# Mutants of a nanobody against a helix-turn-helix DNA binding domain protein

Target, a helix-turn-helix DNA binding domain protein: MNERAQFLVKYLADQHGIGITEDIAREDISTQVDRVAERMRIGRQAAKYYVTEDYLRKFGDFVANAIREAQAADPRRGLRAVPPAD

Starting nanobody (each chain numbered sequentially): EVQLVESGGGLVQPGRSLTLSCAASGFTVSTVLAGWYRQAPGKQRELVAAIFQHITVYADSVKGRFTISRDNAKNSIYLQMNSLRPEDTALYYCAIKERDFFGGFPTTGEWYWGQGTQVTVSS

Modelled complex:
Amino acid sequence: MNERAQFLVKYLADQHGIGITEDIAREDISTQVDRVAERMRIGRQAAKYYVTEDYLRKFGDFVANAIREAQAADPRRGLRAVPPAD
Amino acid sequence: EVQLVESGGGLVQPGRSLTLSCAASGFTVSTVLAGWYRQAPGKQRELVAAIFQHITVYADSVKGRFTISRDNAKNSIYLQMNSLRPEDTALYYCAIKERDFFGGFPTTGEWYWGQGTQVTVSS
């Protein structure tokens, strides 16, 4: 857990310039273990073996892309999300 | 039918605090990318804060003063605004989009926006 948390912290910082704490990384990894267990209908201990470094790279990229998407919501293109009609 | 209802705006003096709330219906907030945006008159809409899973980001101008949070039990997103300044005056919007990694099988949806809640910081 701590080693995987340290990996995610470093990956997000190095690859995407996103800084998080180890505590936040542990919470996110724990959530991902639960999601894997739920999706595969397996125990949490078994699900931990699926949350590999490769998994965390993909998860980190997904998180970073979500954040960039939020930052890129461009008001110049969309006047409002609930657009008024003229 | 997705609905977002913002509340908590108002007129306050500089240095005071406000908490904005965004109640979602028709969506489960635990599986969303959520953010607060603001637009002042004559300016472009800007991201104030966003949350995805347990990861948060903030605009530099609000870092250390504002905190975004999510309450899954209440299906709500919050923005705690401390040490308010006149330049924080704007219409604040809640926005959400479904983005779920789902154990390696990601899903994504469309953006939904609230109507906005006015925050005015003035003497």
């Amino acid at each position: 857990m701590n080693e995987r948390a340290q990996f995610l912290v470093k990956y997000l910082a190095d690859q995407h310039g996103i800084g998080i704490t180890e505590d936040i990384a542990r919470e996110d990894i724990s959530t991902q273990v639960d999601r894997v267990a739920e999706r595969m209908r397996i125990g949490r201990q078994a699900a931990k073996y699926y949350v590999t470094e490769d998994y965390l790279r993909k998860f980190g990229d997904f998180v970073a892309n979500a954040i960039r998407e939020a930052q890129a919501a461009d008001p110049r293109r969309g006047l409002r999300a609930v657009p008024p009609a003229d | 039918e997705v609905q977002l209802v913002e509340s908590g705006g108002g007129l306050v003096q500089p240095g005071r605090s406000l908490t904005l709330s965004c109640a979602a219906s028709g969506f489960t907030v635990s599986t969303v990318l959520a953010g607060w945006y603001r637009q002042a008159p004559g300016k472009q809409r800007e991201l104030v804060a966003a949350i995805f899973q347990h990861i948060t980001v903030y605009a530099d101008s609000v870092k250390g003063r504002f905190t975004i949070s999510r309450d899954n039990a209440k299906n709500s997103i919050y923005l705690q605004m401390n040490s308010l300044r006149p330049e924080d005056t704007a219409l604040y919007y809640c926005a959400i989009k479904e983005r779920d990694f789902f154990g390696g099988f990601p899903t994504t949806g469309e953006w939904y926006w609230g109507q906005g809640t006015q925050v005015t910081v003035s003497s």

All structures and binding effects described here were predicted by a model, and none was measured.

## p.Phe52Tyr + p.Asp100Gly

In the binder, CDR2 Phe52 rested against target Phe62, Val63 and Ala66, and CDR3 Asp100 formed a salt bridge with target Arg35. With both changes applied, predicted binding was greatly reduced, and the starting design remained the incumbent. The mutant could not be placed reliably, so no contacts explained the loss.

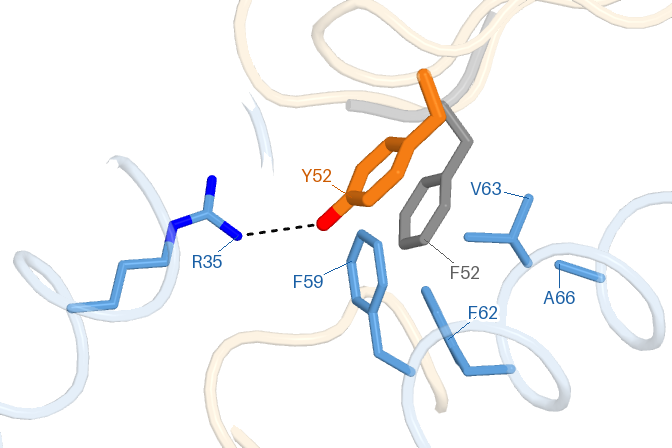
The p.Phe52Tyr change, old side chain gray and new orange, with target Phe62, Val63 and Ala66 in blue. Here and below, any dashes link polar atoms that lie close in one sampled model; the discussion ignores those that don't recur across predictions.

## p.Phe101Val + p.Phe105Asp

CDR3 Phe101 lay against target Tyr55, Lys58, Phe59 and Phe62, and binder Phe105 against target Arg39. The computed outcome was a less stable complex, and the incumbent stayed. No dependable binding geometry emerged, although removing two aromatic rings may have cost nonpolar contact.

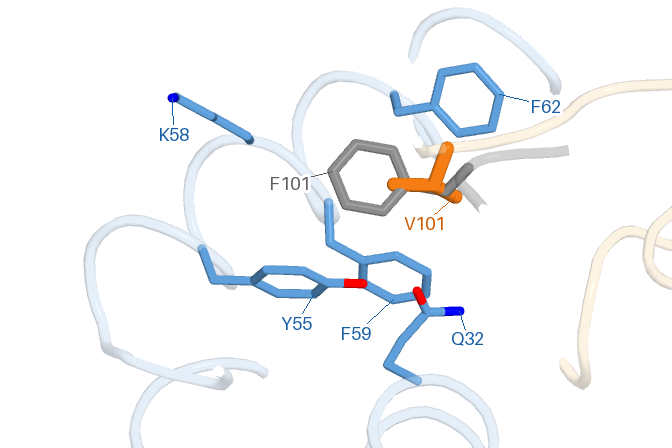
The p.Phe101Val change with target Tyr55, Lys58, Phe59 and Phe62.

## p.Leu33Ile + p.Ile55Val + p.Phe101Leu

CDR1 Leu33 touched target Ala66 and Ala70, CDR2 Ile55 touched target Ile20, and CDR3 Phe101 occupied its largely aromatic patch. Carrying these changes, the binder was predicted to attach less firmly, so they were dropped.

The binder shifted. Its Ile33 added target Ile67 and its Val55 added target Val63, but its Leu101 retained only target Phe62. Reduced coverage of that patch may have outweighed the gains.

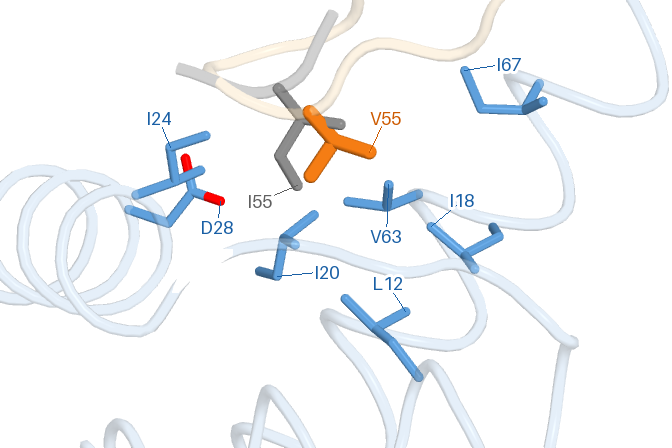
The p.Ile55Val change with target Ile20, Val63 and Ile67.

## p.Gln53Glu + p.Arg99Ala

CDR2 Gln53 contacted target Phe59. CDR3 Arg99 leaned on target Phe62 and Ala66, hydrogen-bonded to the Phe62 backbone and paired with Glu69. The mutant showed better predicted binding and became the incumbent.

Binder Glu53 kept target Phe59 and formed a salt bridge with Arg35, despite the like charge of nearby Asp28. Binder Ala99 touched only target Phe62, while binder Phe101 and Gly103 gained backbone hydrogen bonds to target Arg35 and Tyr55, respectively. The new charge pair, extra room for CDR3 to settle, or both could have helped.

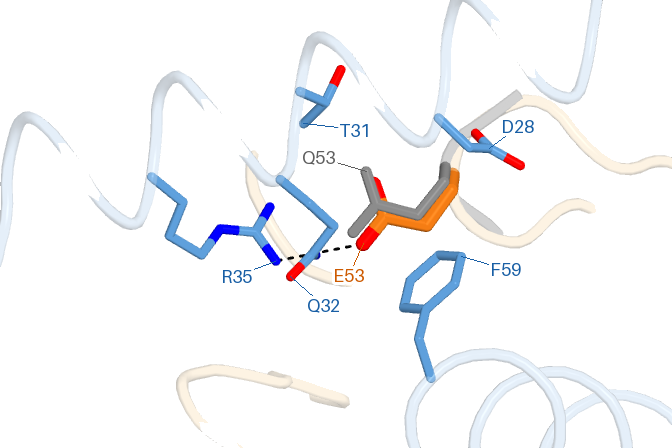
The p.Gln53Glu change with target Asp28, Arg35 and Phe59.

## p.Leu33Pro + p.Tyr112Asp

Binder Leu33 covered target Ala66 and Ala70, whereas CDR3 Tyr112 had no consistent partner. Modelled engagement of the target waned, and the incumbent stood.

The binder moved, with Pro33 now on target Phe62 and Ala66. Binder Asp100 lost its salt bridges to target Arg35 and Arg39, and binder Phe101 its hydrogen bond. Proline's constrained backbone may have contributed to the displacement.

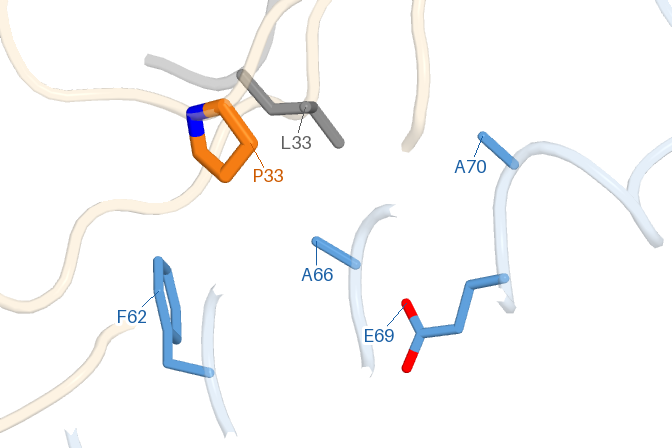
The p.Leu33Pro change with target Phe62, Ala66 and Ala70.

## p.Ala99Val + p.Gly103Leu

In CDR3, Ala99 touched target Phe62, and Gly103 made a backbone hydrogen bond to target Tyr55. Per the model, the pair probably lowered affinity, and it was set aside.

Binder Val99 still met target Phe62, and binder Leu103 lay against target Tyr55 without the hydrogen bond. The bond from binder Phe101 to target Arg35 also disappeared. Added bulk at either position may have unseated the loop.

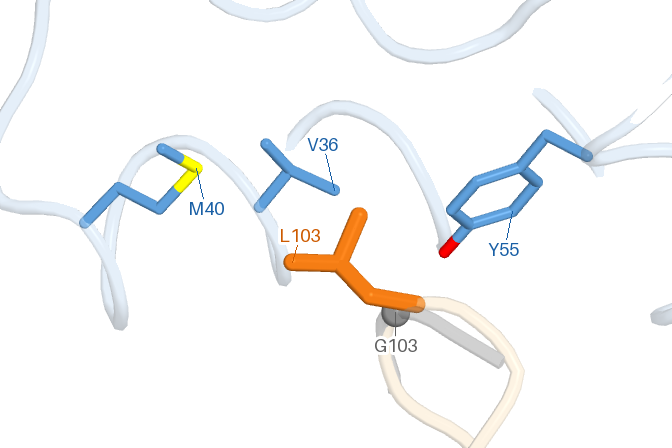
The p.Gly103Leu change with target Val36, Met40 and Tyr55.

## p.Leu33Phe + p.Thr108Ala

Binder Leu33 sat on target Ala66 and Ala70, and CDR3 Thr108 on target Phe62. With these changes applied, computed binding was sharply reduced, and neither was kept.

Binder Phe33 added target Ile67, but binder Ala108 made no lasting contact, and target Arg35 lost its bonds to binder Asp100 and Phe101. A bulky ring against this helix may have disturbed the fit of CDR3, as may the missing threonine.

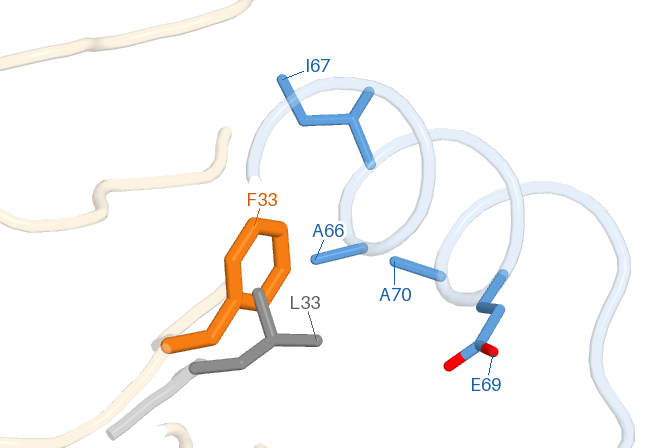
The p.Leu33Phe change with target Ala66, Ile67 and Ala70.

## p.Asp100Glu + p.Phe102Val + p.Pro106Ala

In CDR3, Asp100 paired with target Arg35 and Arg39, Phe102 covered both arginines plus target Val36 and Met40, and Pro106 met target Phe62. The predicted outcome was a complex of about the same stability, so the incumbent stayed.

Binder Glu100 only grazed the target, Val102 kept just the arginines, and Ala106 preserved the proline's contact. New hydrogen bonds, from binder Arg45 to target Ala73 and binder Phe101 to target Gln32 in place of Arg35, may have offset the losses.

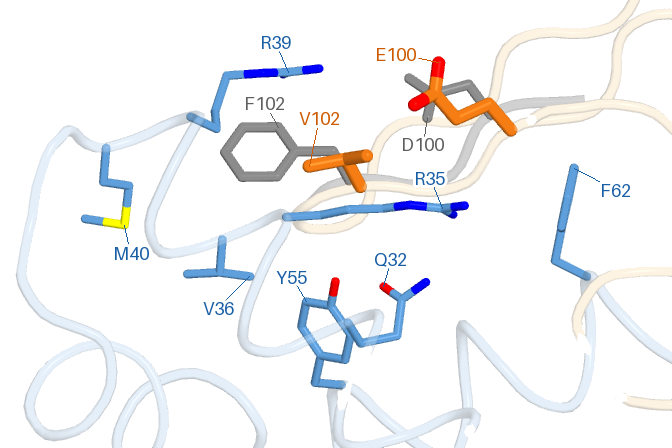
The p.Phe102Val and p.Asp100Glu changes with target Arg35, Val36, Arg39 and Met40.

## p.Phe102Val + p.Pro106Ala + p.Thr108Val

Binder Phe102 lay along the target's Arg35 helix, while binder Pro106 and Thr108 shared target Phe62. Carrying these changes, the binder was expected to attach less firmly, and they were discarded.

Both Phe62 contacts survived, but binder Val102 again missed target Val36 and Met40. Binder Glu53 lost target Phe59, and binder Asp100 its bridge to target Arg39. This mutant differed from the previous one at both 100 and 108, so p.Thr108Val could not be singled out.

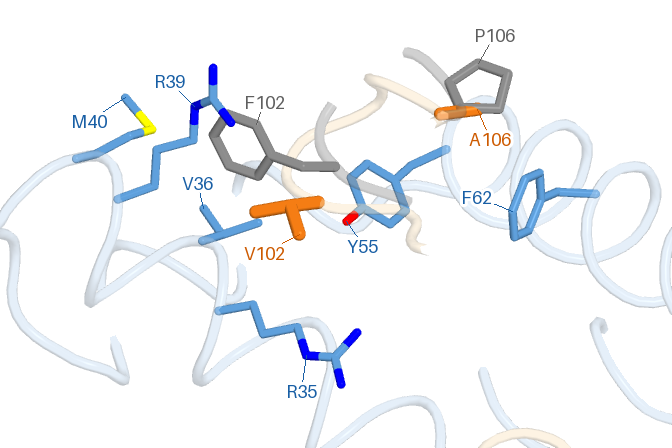
The p.Phe102Val and p.Pro106Ala changes with target Arg35, Arg39 and Phe62.

## p.Thr28Pro + p.Gly103Leu + p.Glu110Pro

CDR1 Thr28 had no regular target contact. In CDR3, Gly103 hydrogen-bonded to target Tyr55, and Glu110 brushed target Arg80. Predicted engagement intensified greatly, making this mutant the incumbent.

Binder Leu103 now reached target Val36, Met40 and Tyr50 while keeping the backbone bond to Tyr55, which it had lost alongside p.Ala99Val. Covering this hydrophobic patch with the bond intact plausibly helped. Neither proline held a contact, but either could have contributed by stiffening its loop.

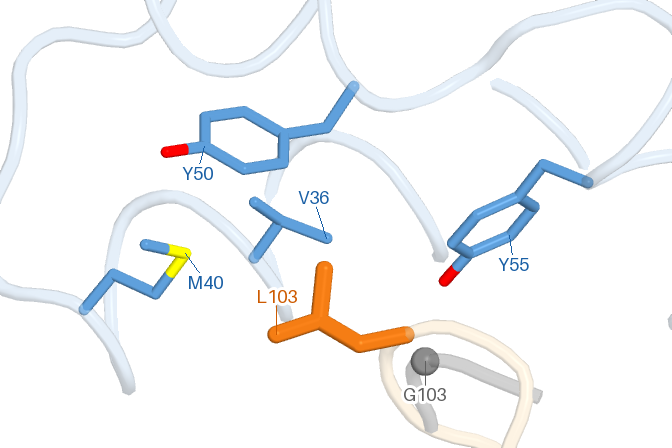
The p.Gly103Leu change with target Val36, Met40, Tyr50 and Tyr55.

## p.Thr107Ala + p.Gly109Thr

In CDR3, Thr107 skimmed target Phe62, and Gly109 had no stable partner. Per the model, these changes probably lowered affinity substantially, and the incumbent was retained.

Neither new residue engaged the target steadily, yet binder Leu103 lost its hydrogen bond to target Tyr55. The effect was perhaps indirect, since glycine permits backbone shapes that threonine disfavors.

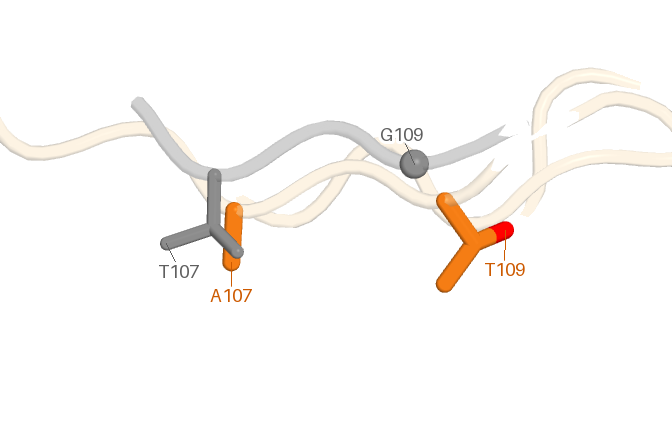
The p.Thr107Ala and p.Gly109Thr changes, with no target residue near enough to draw.

## p.Ser30Asp + p.Thr31Ser + p.Gly104Gln

The old contacts were faint: CDR1 Ser30 with target Arg35, CDR1 Thr31 with target Arg35 and Arg39, and CDR3 Gly104 with target Tyr55 and Lys58. With the changes applied, modelled binding was reduced, and none was adopted.

Binder Asp30 formed no salt bridge, while Ser31 and Gln104 stayed marginal. Binder Leu103 again lost its bond to target Tyr55, possibly because replacing the adjacent glycine with glutamine altered the loop.

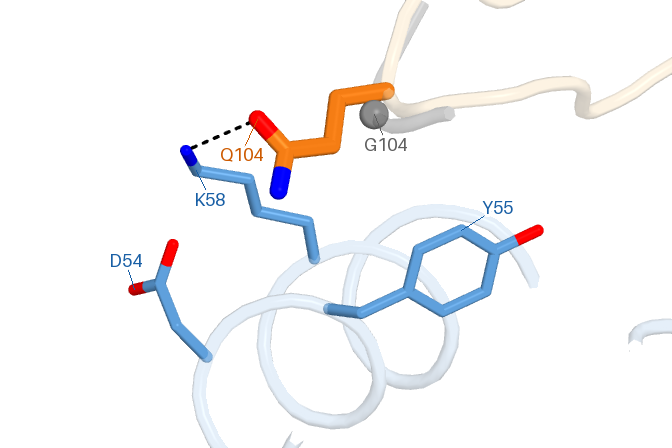
The p.Gly104Gln change with target Asp54, Tyr55 and Lys58.

## p.Ala50Ile + p.Gly104Phe + p.Pro106Leu

CDR2 Ala50 lightly touched target Ala70, binder Gly104 grazed target Tyr55 and Lys58, and binder Pro106 rested on target Phe62. The computed outcome was a destabilized complex, leaving the incumbent in place.

Binder Ile50 pressed against target Ile67 and Ala70, binder Phe104 against target Tyr55 and Lys58, and binder Leu106 against target Phe62. These fuller contacts did not explain the decline.

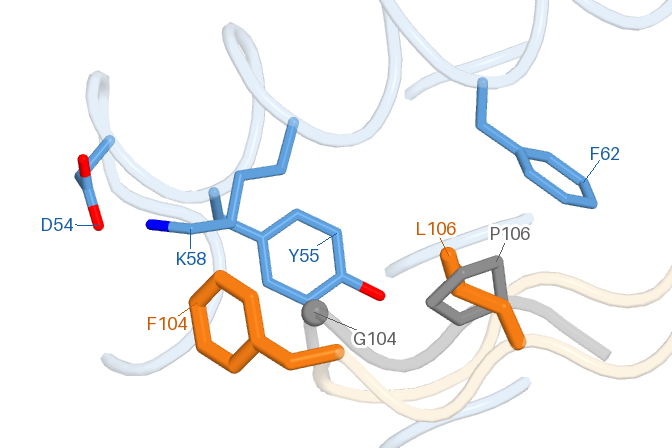
The p.Gly104Phe and p.Pro106Leu changes with target Tyr55, Lys58 and Phe62.

## p.Phe52Val + p.Pro106Ala

Binder Phe52 contacted target Phe62, Val63 and Ala66, sharing Phe62 with binder Pro106. Carrying both changes, the binder was predicted to attach more firmly, and it became the incumbent.

The smaller residues kept the same partners. Binder Leu4, His54 and Pro110 gained target Ala81, Thr31 and Leu79, respectively, while binder Thr108 left target Phe62. Less bulk around Phe62 may have allowed a closer fit elsewhere, though neither change was tested alone.

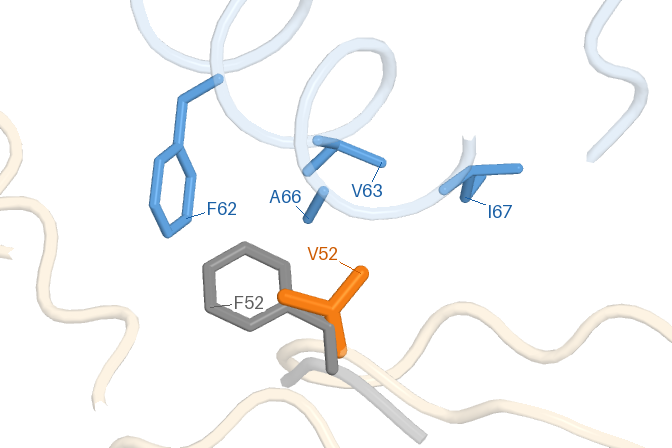
The p.Phe52Val change with target Phe62, Val63, Ala66 and Ile67.

## p.Leu33Gly + p.Ile55Trp + p.Ala99Ile

Binder Leu33 met target Ala66 and Ala70, binder Ile55 met target Ile20 and Val63, and binder Ala99 met target Phe62. The mutant showed much poorer predicted binding and was dropped.

Binder Trp55 added target Leu12, Ile18 and Ile67 and a hydrogen bond to Asp28. However, binder Gly33 held no contact, and binder Leu47 lost target Ala70. Target Phe62 touched binder Ile99 but no longer Val52. Poorer packing along that helix likely outweighed the tryptophan's reach.

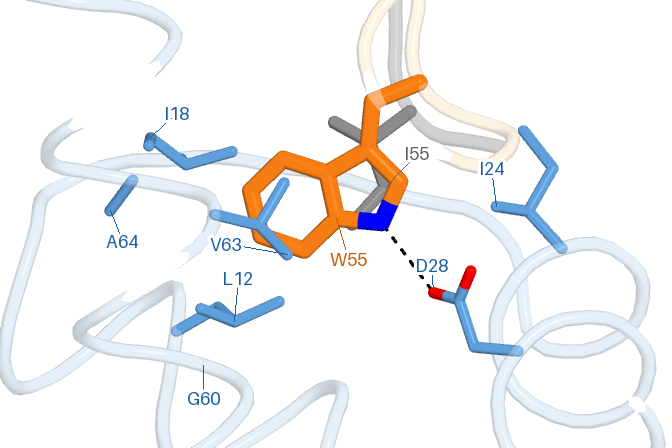
The p.Ile55Trp change with target Leu12, Ile18, Asp28 and Val63.

## p.Asp100Glu + p.Phe101Trp

Binder Asp100 bridged target Arg35 and Arg39, and binder Phe101 lay on target Tyr55, Lys58, Phe59 and Phe62 while hydrogen-bonding to Arg35. Modelled engagement waned, and the incumbent stayed.

Both replacements preserved those interactions, but binder Leu4 lost target Ala81, and target Leu79 lost its contact with binder Pro110 and its backbone bond with binder Trp111. The larger side chains may have nudged the binder away from the target's C-terminal tail.

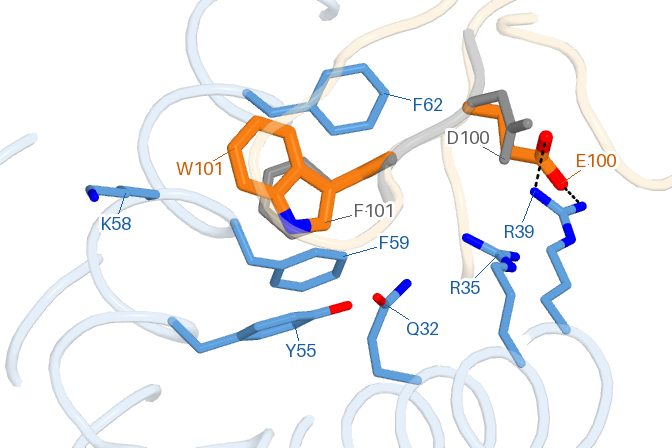
The p.Phe101Trp and p.Asp100Glu changes with target Arg35, Arg39, Tyr55 and Phe62.

## The resulting design

The overall best carried p.Thr28Pro + p.Phe52Val + p.Gln53Glu + p.Arg99Ala + p.Gly103Leu + p.Pro106Ala + p.Glu110Pro. It was predicted to bind far better than the start, with a confidently modelled interface.

Its sequence: EVQLVESGGGLVQPGRSLTLSCAASGFPVSTVLAGWYRQAPGKQRELVAAIVEHITVYADSVKGRFTISRDNAKNSIYLQMNSLRPEDTALYYCAIKEADFFLGFATTGPWYWGQGTQVTVSS

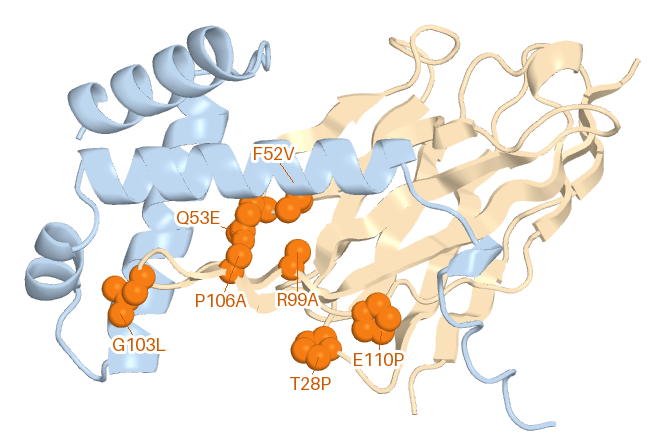
The whole final complex, target pale blue and binder pale orange, with side chains that differ from the start as orange spheres.

## What the predictions favored

Because changes always came in groups, these preferences were inferred. Against the target helix from Phe62 to Ala70, the predictions favored modest nonpolar binder side chains: Leu33, Val52, Ala99 and Ala106. Binder Phe101 suited the aromatic patch of target Tyr55, Phe59 and Phe62, and binder Leu103 suited target Val36, Met40 and Tyr50 when its backbone bond to Tyr55 survived.

Acidic binder residues complemented the target's arginines, Glu53 pairing with Arg35 and Asp100 with both Arg35 and Arg39, although one mutant lost the Asp100 bridges at little net cost. Binder His54 hydrogen-bonded to target Asp28, and binder Lys97 paired with target Glu69. Binder Val2, Trp111 and Trp113 held the target's tail through backbone hydrogen bonds.

The predictions disfavored every mutant that replaced binder Leu33, Phe101, Gly104 or Gly109, or enlarged Ala99. They also generally disfavored bulk that gained local contacts at the expense of CDR3's backbone hydrogen bonds.